Engineer: The target is a NIPSNAP domain-containing protein, and the binder is an 82-residue minibinder.

Target sequence: MAFYELRQYKILPGQMDRWVTYMEKTIIPFQVSKGMVITGSFRHESDNSVYIWTRRFENEAQCKELYAEVYESDTWKNDIAPSILEMMDRSAIQVTRIVPTEKSVTQ

Starting binder: MTLEEYQAQSEEIIRAVKAGEIPDPKEAIALFMAVSEEAYNTVDPSDMDQFRKDYFNYMKRLHAEYKKYKAEHGLPDNDDKV

Folding the sequences together gives this model.
């Protein structure tokens, strides 16, 4: 059964513009290149420390496979991940697993 | 706040977590983030480059304590899955 991850990140003071650029030019294109489906990318309307984005997975088995292809890759570990702590507090990552309701536009 | 005040407060948070006075390093990171937000908005502009270097150093040290804490308590280390 398909599900979504709603991910909320705490962005460091002064780093939101840099973070959004990094998401759009580096992280999202890389994750999409491995087969991930990114369904939204948002910044909080008034709190400049809050970034929210969403990903869709077809099932648990696909999710585990795509996680491995992304996070175990040399590209992720050596080229993408090292600068993340300059922009985002990894200890404050929140991940909420959600499923669409019957009448949701997104399924 | 001055850069010197920021440095002193940040080192005190790190000392306190290492001494066990802040039992959960995640709480220390949250406190450190609040202090860093104040410093970002109030330090002299001529100190901004040094503030950013210090901030990154302190954040790495606090995250190392948090990673150690998770390992010691059998907690999953899923924070790197961005």
């Amino acid at each position: 059964m398909a599900f979504y991850e709603l991910r909320q990140y705490k962005i460091l003071p002064g780093q939101m513009d840099r973070w959004v650029t990094y998401m759009e030019k580096t992280i999202i294109p890389f994750q999409v290149s491995k087969g991930m489906v990114i369904t939204g990318s948002f910044r909080h309307e008034s709190d400049n420390s809050v970034y929210i984005w969403t990903r869709r997975f077809e099932n648990e088995a696909q999710c585990k496979e795509l996680y491995a292809e992304v996070y175990e890759s040399d590209t992720w570990k050596n080229d993408i991940a090292p600068s993340i702590l300059e922009m985002m507090d990894r200890s404050a990552i929140q991940v909420t697993r959600i499923v669409p309701t019957e009448k949701s536009v997104t399924q | 706040m001055t850069l010197e005040e920021y440095q002193a407060q940040s080192e005190e948070i790190i000392r306190a977590v290492k001494a066990g006075e802040i039992p959960d390093p995640k709480e220390a990171i949250a406190l450190f983030m609040a202090v860093s937000e104040e410093a970002y908005n109030t330090v002299d502009p001529s100190d901004m480059d040094q503030f950013r270097k210090d901030y990154f150093n302190y954040m790495k040290r606090l995250h190392a304590e948090y990673k150690k804490y998770k390992a010691e308590h059998g907690l999953p280390d899923n924070d790197d899955k961005v």

Where do they meet?

Analyst: The site includes the target's loop around L12 and P13, a stretch running from helical L85 to loop residues D89 and S91, and a hydrophobic pocket lined by Y9, W19, W76, I84 and M88. The binder lays its second and third helices over the first two areas and extends its tail to the pocket. All structures, and all verdicts on whether a substitution changes binding, are computed rather than measured.

Engineer: Call the best binder so far the reference. What does D to T at position 80 do?

Analyst: It scores below the starting design, which stays the reference. In the binder's tail, D80 only grazes the target's Y71, W76 and R90. Its negative charge may be useful near that arginine, but the variant cannot be placed reliably, so the cause is uncertain.

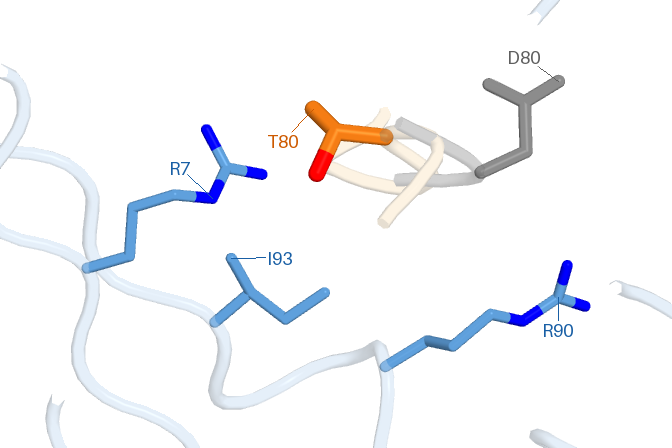
D to T at position 80, with the old side chain gray, the new one orange and target residues R7, R90 and I93 blue. These views use one predicted model apiece and draw its polar contacts as dashes; a bond that most other predictions lack is treated as absent in the text.

Engineer: And Y to Q at position 55, in the third helix?

Analyst: Predicted affinity rises sharply, and this variant becomes the reference. Both side chains rest against the target's L12, but with glutamine the binder's M59 reaches L12 too. Removing the bulky ring probably lets the helix settle more snugly.

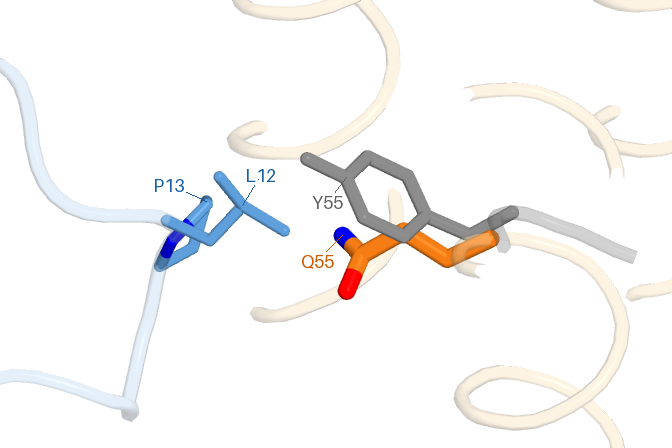
Y to Q at position 55, beside target residues L12 and P13.

Engineer: What about V to Y at position 82, the tip of the tail?

Analyst: That is computed to be unfavorable, so valine stays. V82 nestles among the target's Y9, W19, W76, I84 and M88, while its backbone hydrogen-bonds to target Q31 and Y71. Tyrosine loses all this and merely brushes target R7 and R55, suggesting it is too large for the pocket.

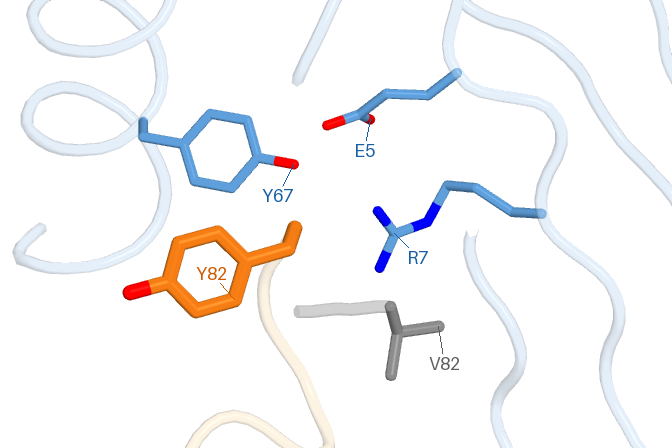
V to Y at position 82, with the old binder laid onto the new pose near target E5, R7 and Y67.

Engineer: How does V to I at position 82 compare?

Analyst: It scores level with the reference and is not adopted. Isoleucine keeps valine's hydrophobic neighbors and adds the target's I93, with backbone hydrogen bonds now to target R55 and Y71. The pocket appears to accept an extra carbon without rewarding it.

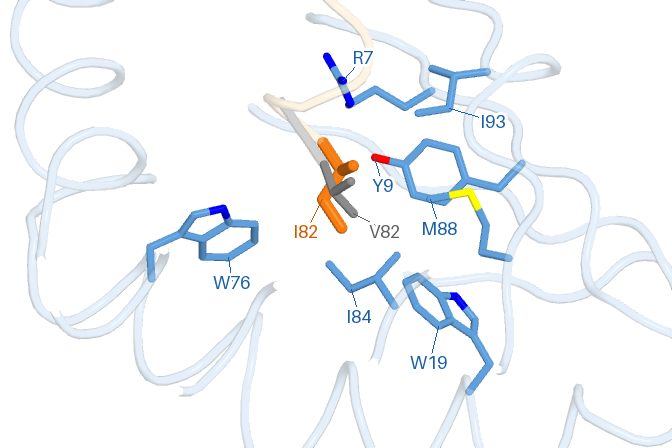
V to I at position 82, among target residues including Y9, W19, W76, I84, M88 and I93.

Engineer: Next door, K to R at position 81?

Analyst: Predicted affinity holds steady, and lysine stays. Either residue lies against the target's Y67 and Y71 and hydrogen-bonds to target R7 through its backbone, an interaction that needs no particular side chain.

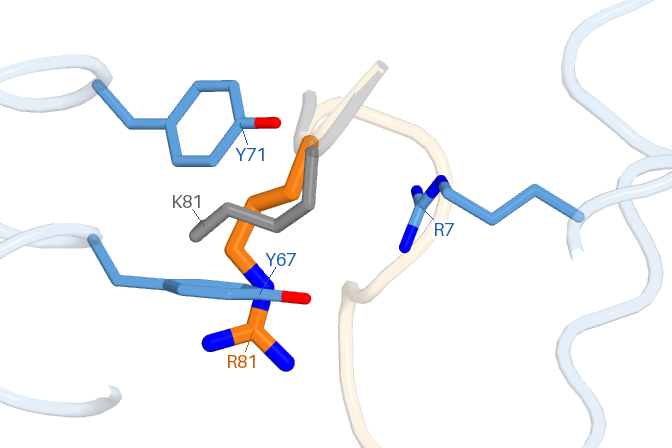
K to R at position 81, with target R7, Y67 and Y71.

Engineer: In the second helix, what comes of E to G at position 37?

Analyst: The variant scores far below the reference and is dropped. Glutamate leans on the target's P13, which glycine hardly reaches. That seems a small loss for such a penalty, so glycine's tendency to destabilize helices may contribute.

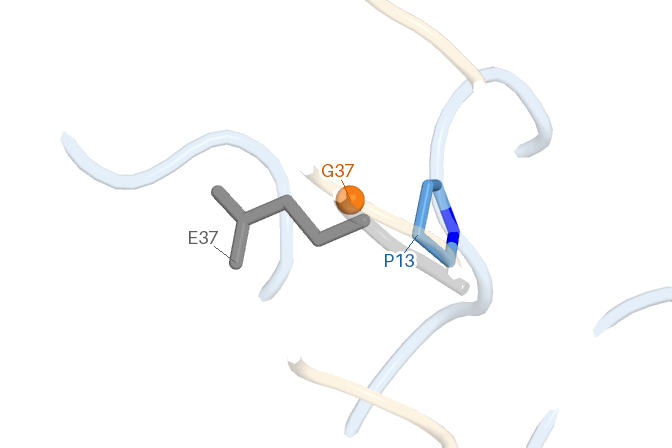
E to G at position 37, next to target P13.

Engineer: Back at the tail, V to L at position 82?

Analyst: It is predicted to be harmless, with no gain to carry forward. Leucine retains the target's Y9, W76 and I84 but trades W19 and M88 for I27 and Y71. Its backbone bonds to target R7, R55 and Y71. Branched aliphatic side chains apparently have several comparable ways to sit here.

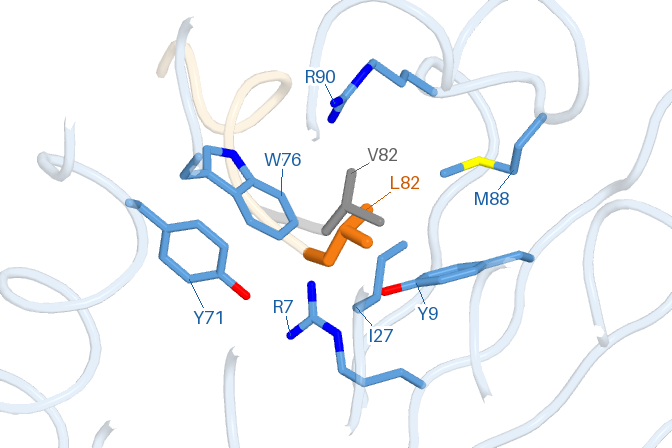
V to L at position 82, among target residues including Y9, I27, Y71 and W76.

Engineer: What does I to K at position 29 do?

Analyst: Predicted affinity falls steeply, so isoleucine stays. The contacts do not explain it: isoleucine only skims the target's D89 and S91, whereas lysine forms a salt bridge with the former and a hydrogen bond with the latter. Perhaps burying a charge costs more than those bonds return, or isoleucine supports the second helix's packing within the binder.

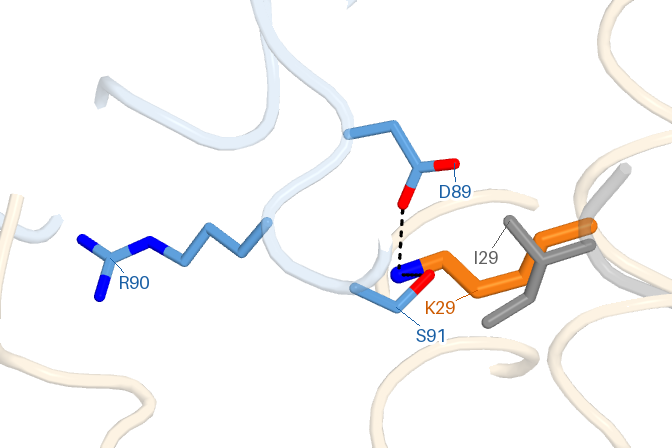
I to K at position 29, facing target D89, R90 and S91.

Engineer: And H to Q at position 63, in the third helix?

Analyst: By the model, that variant is less likely to bind, and it is set aside. Histidine fits against the target's L85, R90 and S91, hydrogen-bonding to D89 and the backbone of R90 and S91. Glutamine keeps only L85 and the D89 bond, and the binder's M59 loses L85. A ring may cover this surface better than a flexible chain.

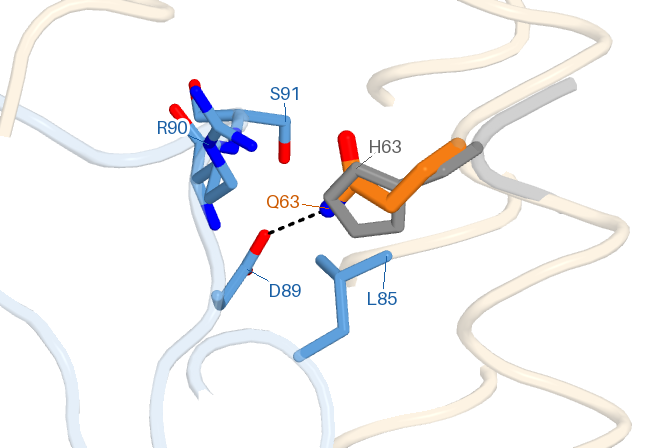
H to Q at position 63, with target L85, D89, R90 and S91.

Engineer: Suppose R to L at position 52 comes with H to Y at position 63?

Analyst: The pair is predicted to be helpful, and both enter the reference. In the third helix, R52 contacts the target's Q15 and bonds to its P13 backbone, while leucine only grazes them. Y63 gives up histidine's hydrogen bonds but still covers target L85, R90 and S91. Those bonds therefore seem dispensable, though neither substitution can be credited alone.

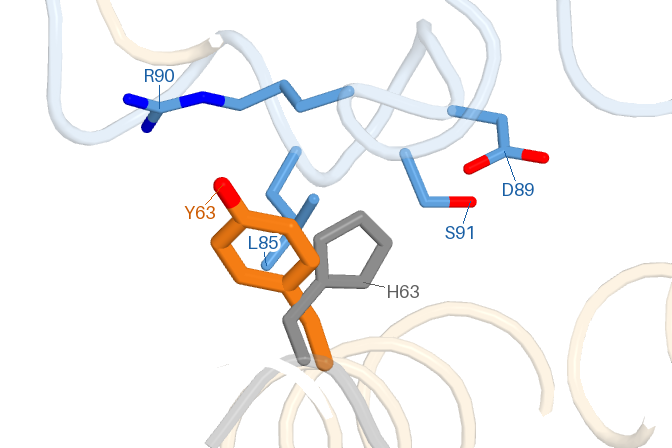
H to Y at position 63, with target L85, D89, R90 and S91.

Engineer: What about F to N at position 56 with K to R at position 81?

Analyst: Together they score about the same as the reference, and neither is kept. F56, in the third helix, touches the target's L85 and E86, while asparagine touches only E86. R81 again reproduces lysine's contacts. The phenyl ring seems to offer little net benefit.

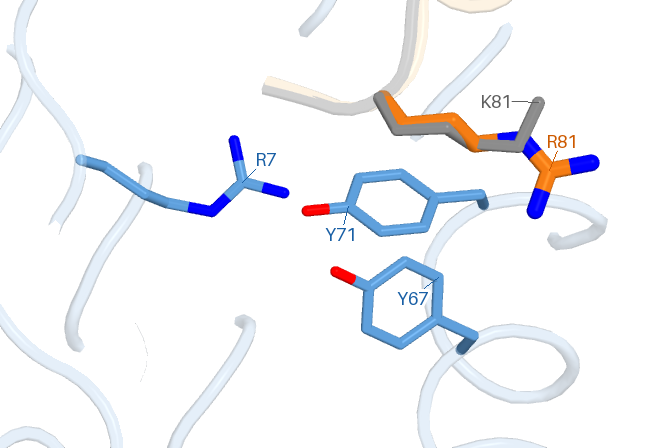
K to R at position 81, beside target R7, Y67 and Y71.

Engineer: How does Y to F at position 40 fare?

Analyst: It is computed to be neutral, and tyrosine remains. From the second helix, either ring lies over the target's P13 and G14, so the hydroxyl looks unnecessary.

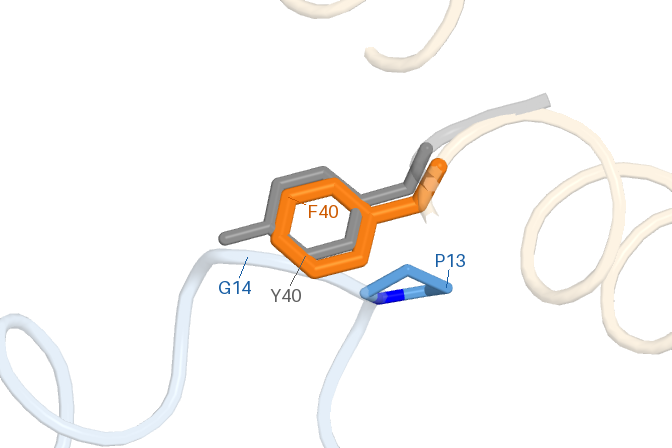
Y to F at position 40, near target P13 and G14.

Engineer: And D to E at position 79, in the tail?

Analyst: Predicted affinity is essentially unchanged, so the reference stands. Aspartate rests on the target's R90, while the longer glutamate only brushes R90 and I93. The binder's K26 gains a hydrogen bond to the backbone of target S91, which might compensate.

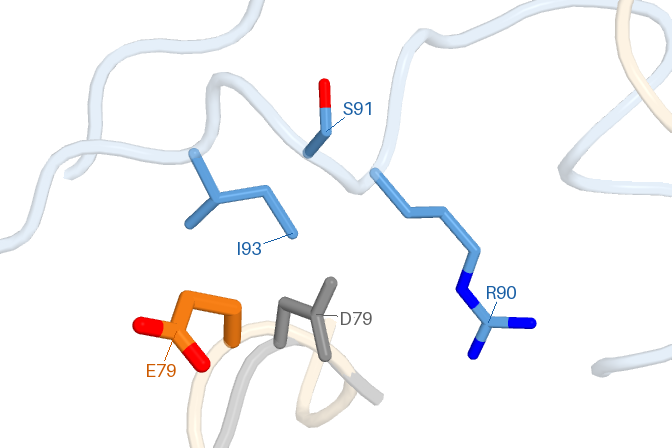
D to E at position 79, with target R90, S91 and I93.

Engineer: What happens with E to T at position 37 plus Y to L at position 63?

Analyst: That combination is predicted to be very harmful and is discarded. Binder residue 37 has little contact with the target's P13 either way. L63 keeps target L85 but loses R90 and S91, and the binder's M59 parts from L85. Losing the ring is a plausible cause, but threonine also suits helices poorly, and the effects cannot be separated.

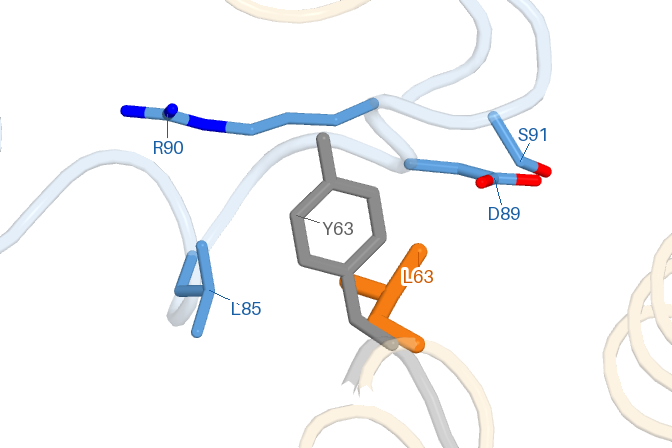
Y to L at position 63, with target L85, D89, R90 and S91.

Engineer: And Y to G at position 63 alongside D to T at position 79?

Analyst: This scores far below the reference, which is retained. Glycine holds none of tyrosine's contacts, and the binder's M59 again loses the target's L85. T79 meets target R90 as aspartate does, and binder D80 gains a backbone hydrogen bond to target W76. The lost packing points to position 63, though this variant does not isolate it.

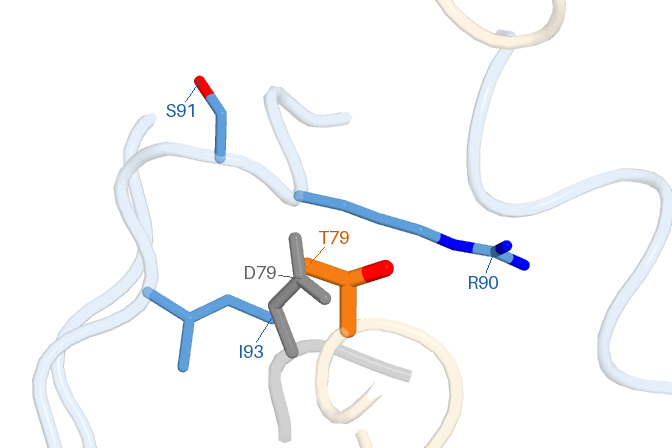
D to T at position 79, near target R90, S91 and I93.

Engineer: Further along the third helix, Y to Q at position 66?

Analyst: Predicted affinity falls, so tyrosine stays. Both residues contact the target's S91, leaving no obvious explanation. The broad ring may simply cover that loop more fully.

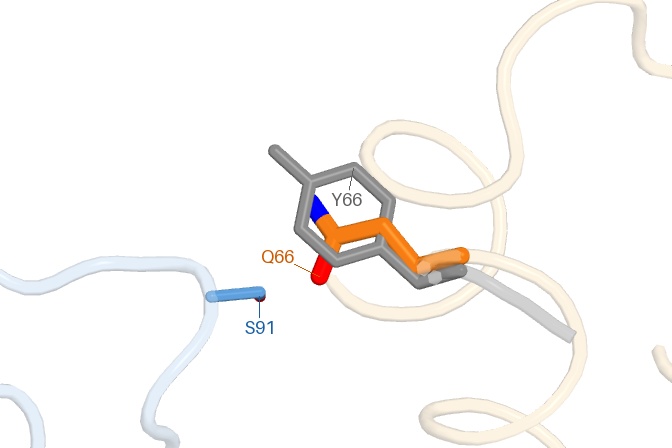
Y to Q at position 66, beside target S91.

Engineer: What of M to E at position 59?

Analyst: It is computed to be strongly unfavorable and is rejected. From the third helix, methionine spans the target's L12, L85 and D89. The variant has no trustworthy modelled placement, but a carboxylate would presumably be unwelcome between leucines and beside an aspartate.

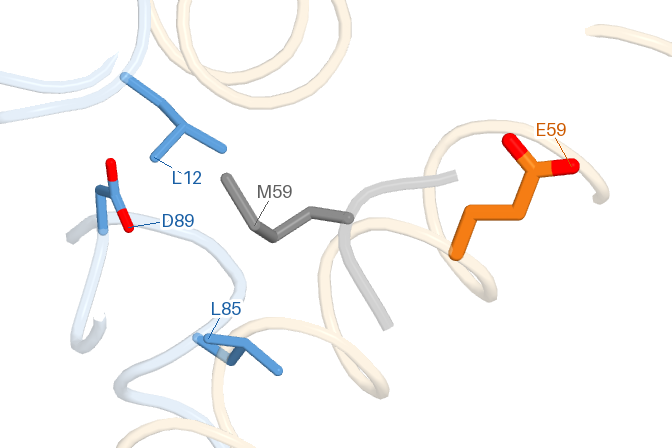
M to E at position 59, with the variant laid onto the earlier design's pose near target L12, L85 and D89.

Engineer: How about F to G at position 56?

Analyst: That scores above the reference and replaces it. Glycine nearly abandons phenylalanine's contacts with the target's L85 and E86, but the binder's K60 now lies against both and forms a salt bridge with E86. Removing the side chain probably opens room for that lysine, room that asparagine may not provide.

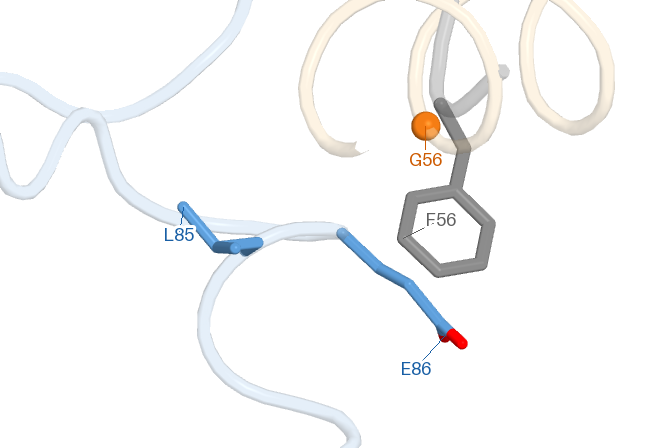
F to G at position 56, with target L85 and E86.

Engineer: And D to T at position 79 with K to I at position 81?

Analyst: By the model, binding is about as likely as before, and neither is adopted. T79 leaves the target's R90 and just grazes its I93. I81 preserves lysine's contacts with target R7, Y67 and Y71. Binder D80 loses its salt bridge to target R90, and binder V82 its backbone bond to target Q31, so the tail seems to tolerate some rearrangement.

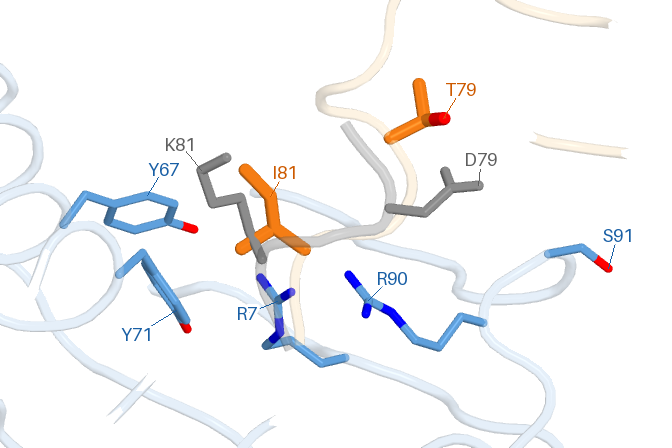
K to I at position 81 and D to T at position 79, with target R7, Y67, Y71, R90 and S91.

Engineer: Which design is best overall?

Analyst: The one carrying L52, Q55, G56 and Y63. It scores far above the start, with a confidently predicted interface.

Its sequence: MTLEEYQAQSEEIIRAVKAGEIPDPKEAIALFMAVSEEAYNTVDPSDMDQFLKDQGNYMKRLYAEYKKYKAEHGLPDNDDKV

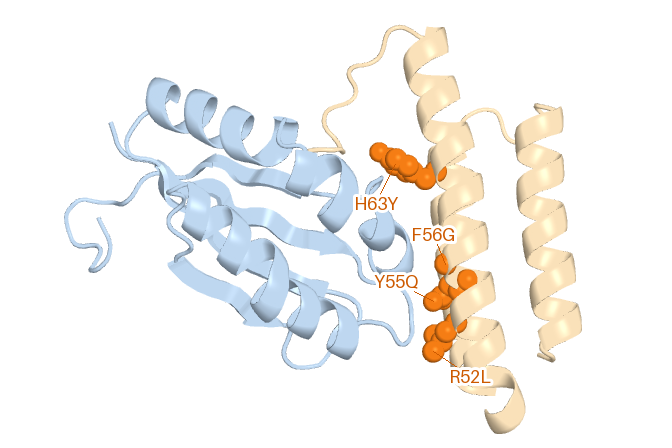
The whole final complex, with the target pale blue, the binder pale orange and side chains that differ from the start as orange spheres.

Engineer: So what does this target want from a binder?

Analyst: The predictions favor hydrophobic M59 bridging the target's L12 and L85, with rings at binder positions 63 and 66 over the loop around target S91. Nearby they favor less bulk: glutamine at binder position 55, and glycine at 56, apparently letting K60 pair with target E86. In the tail, they favor valine, isoleucine or leucine at 82 for the pocket, and aspartate at 80 near target R90. Binder positions 79 and 81 are more forgiving, and 40 takes tyrosine or phenylalanine.

They argue against tyrosine at 82, glutamate at 59, lysine at 29, glycine at 37, and removing the ring at 63 or 66. Extra polar bonds alone do not guarantee higher predicted affinity.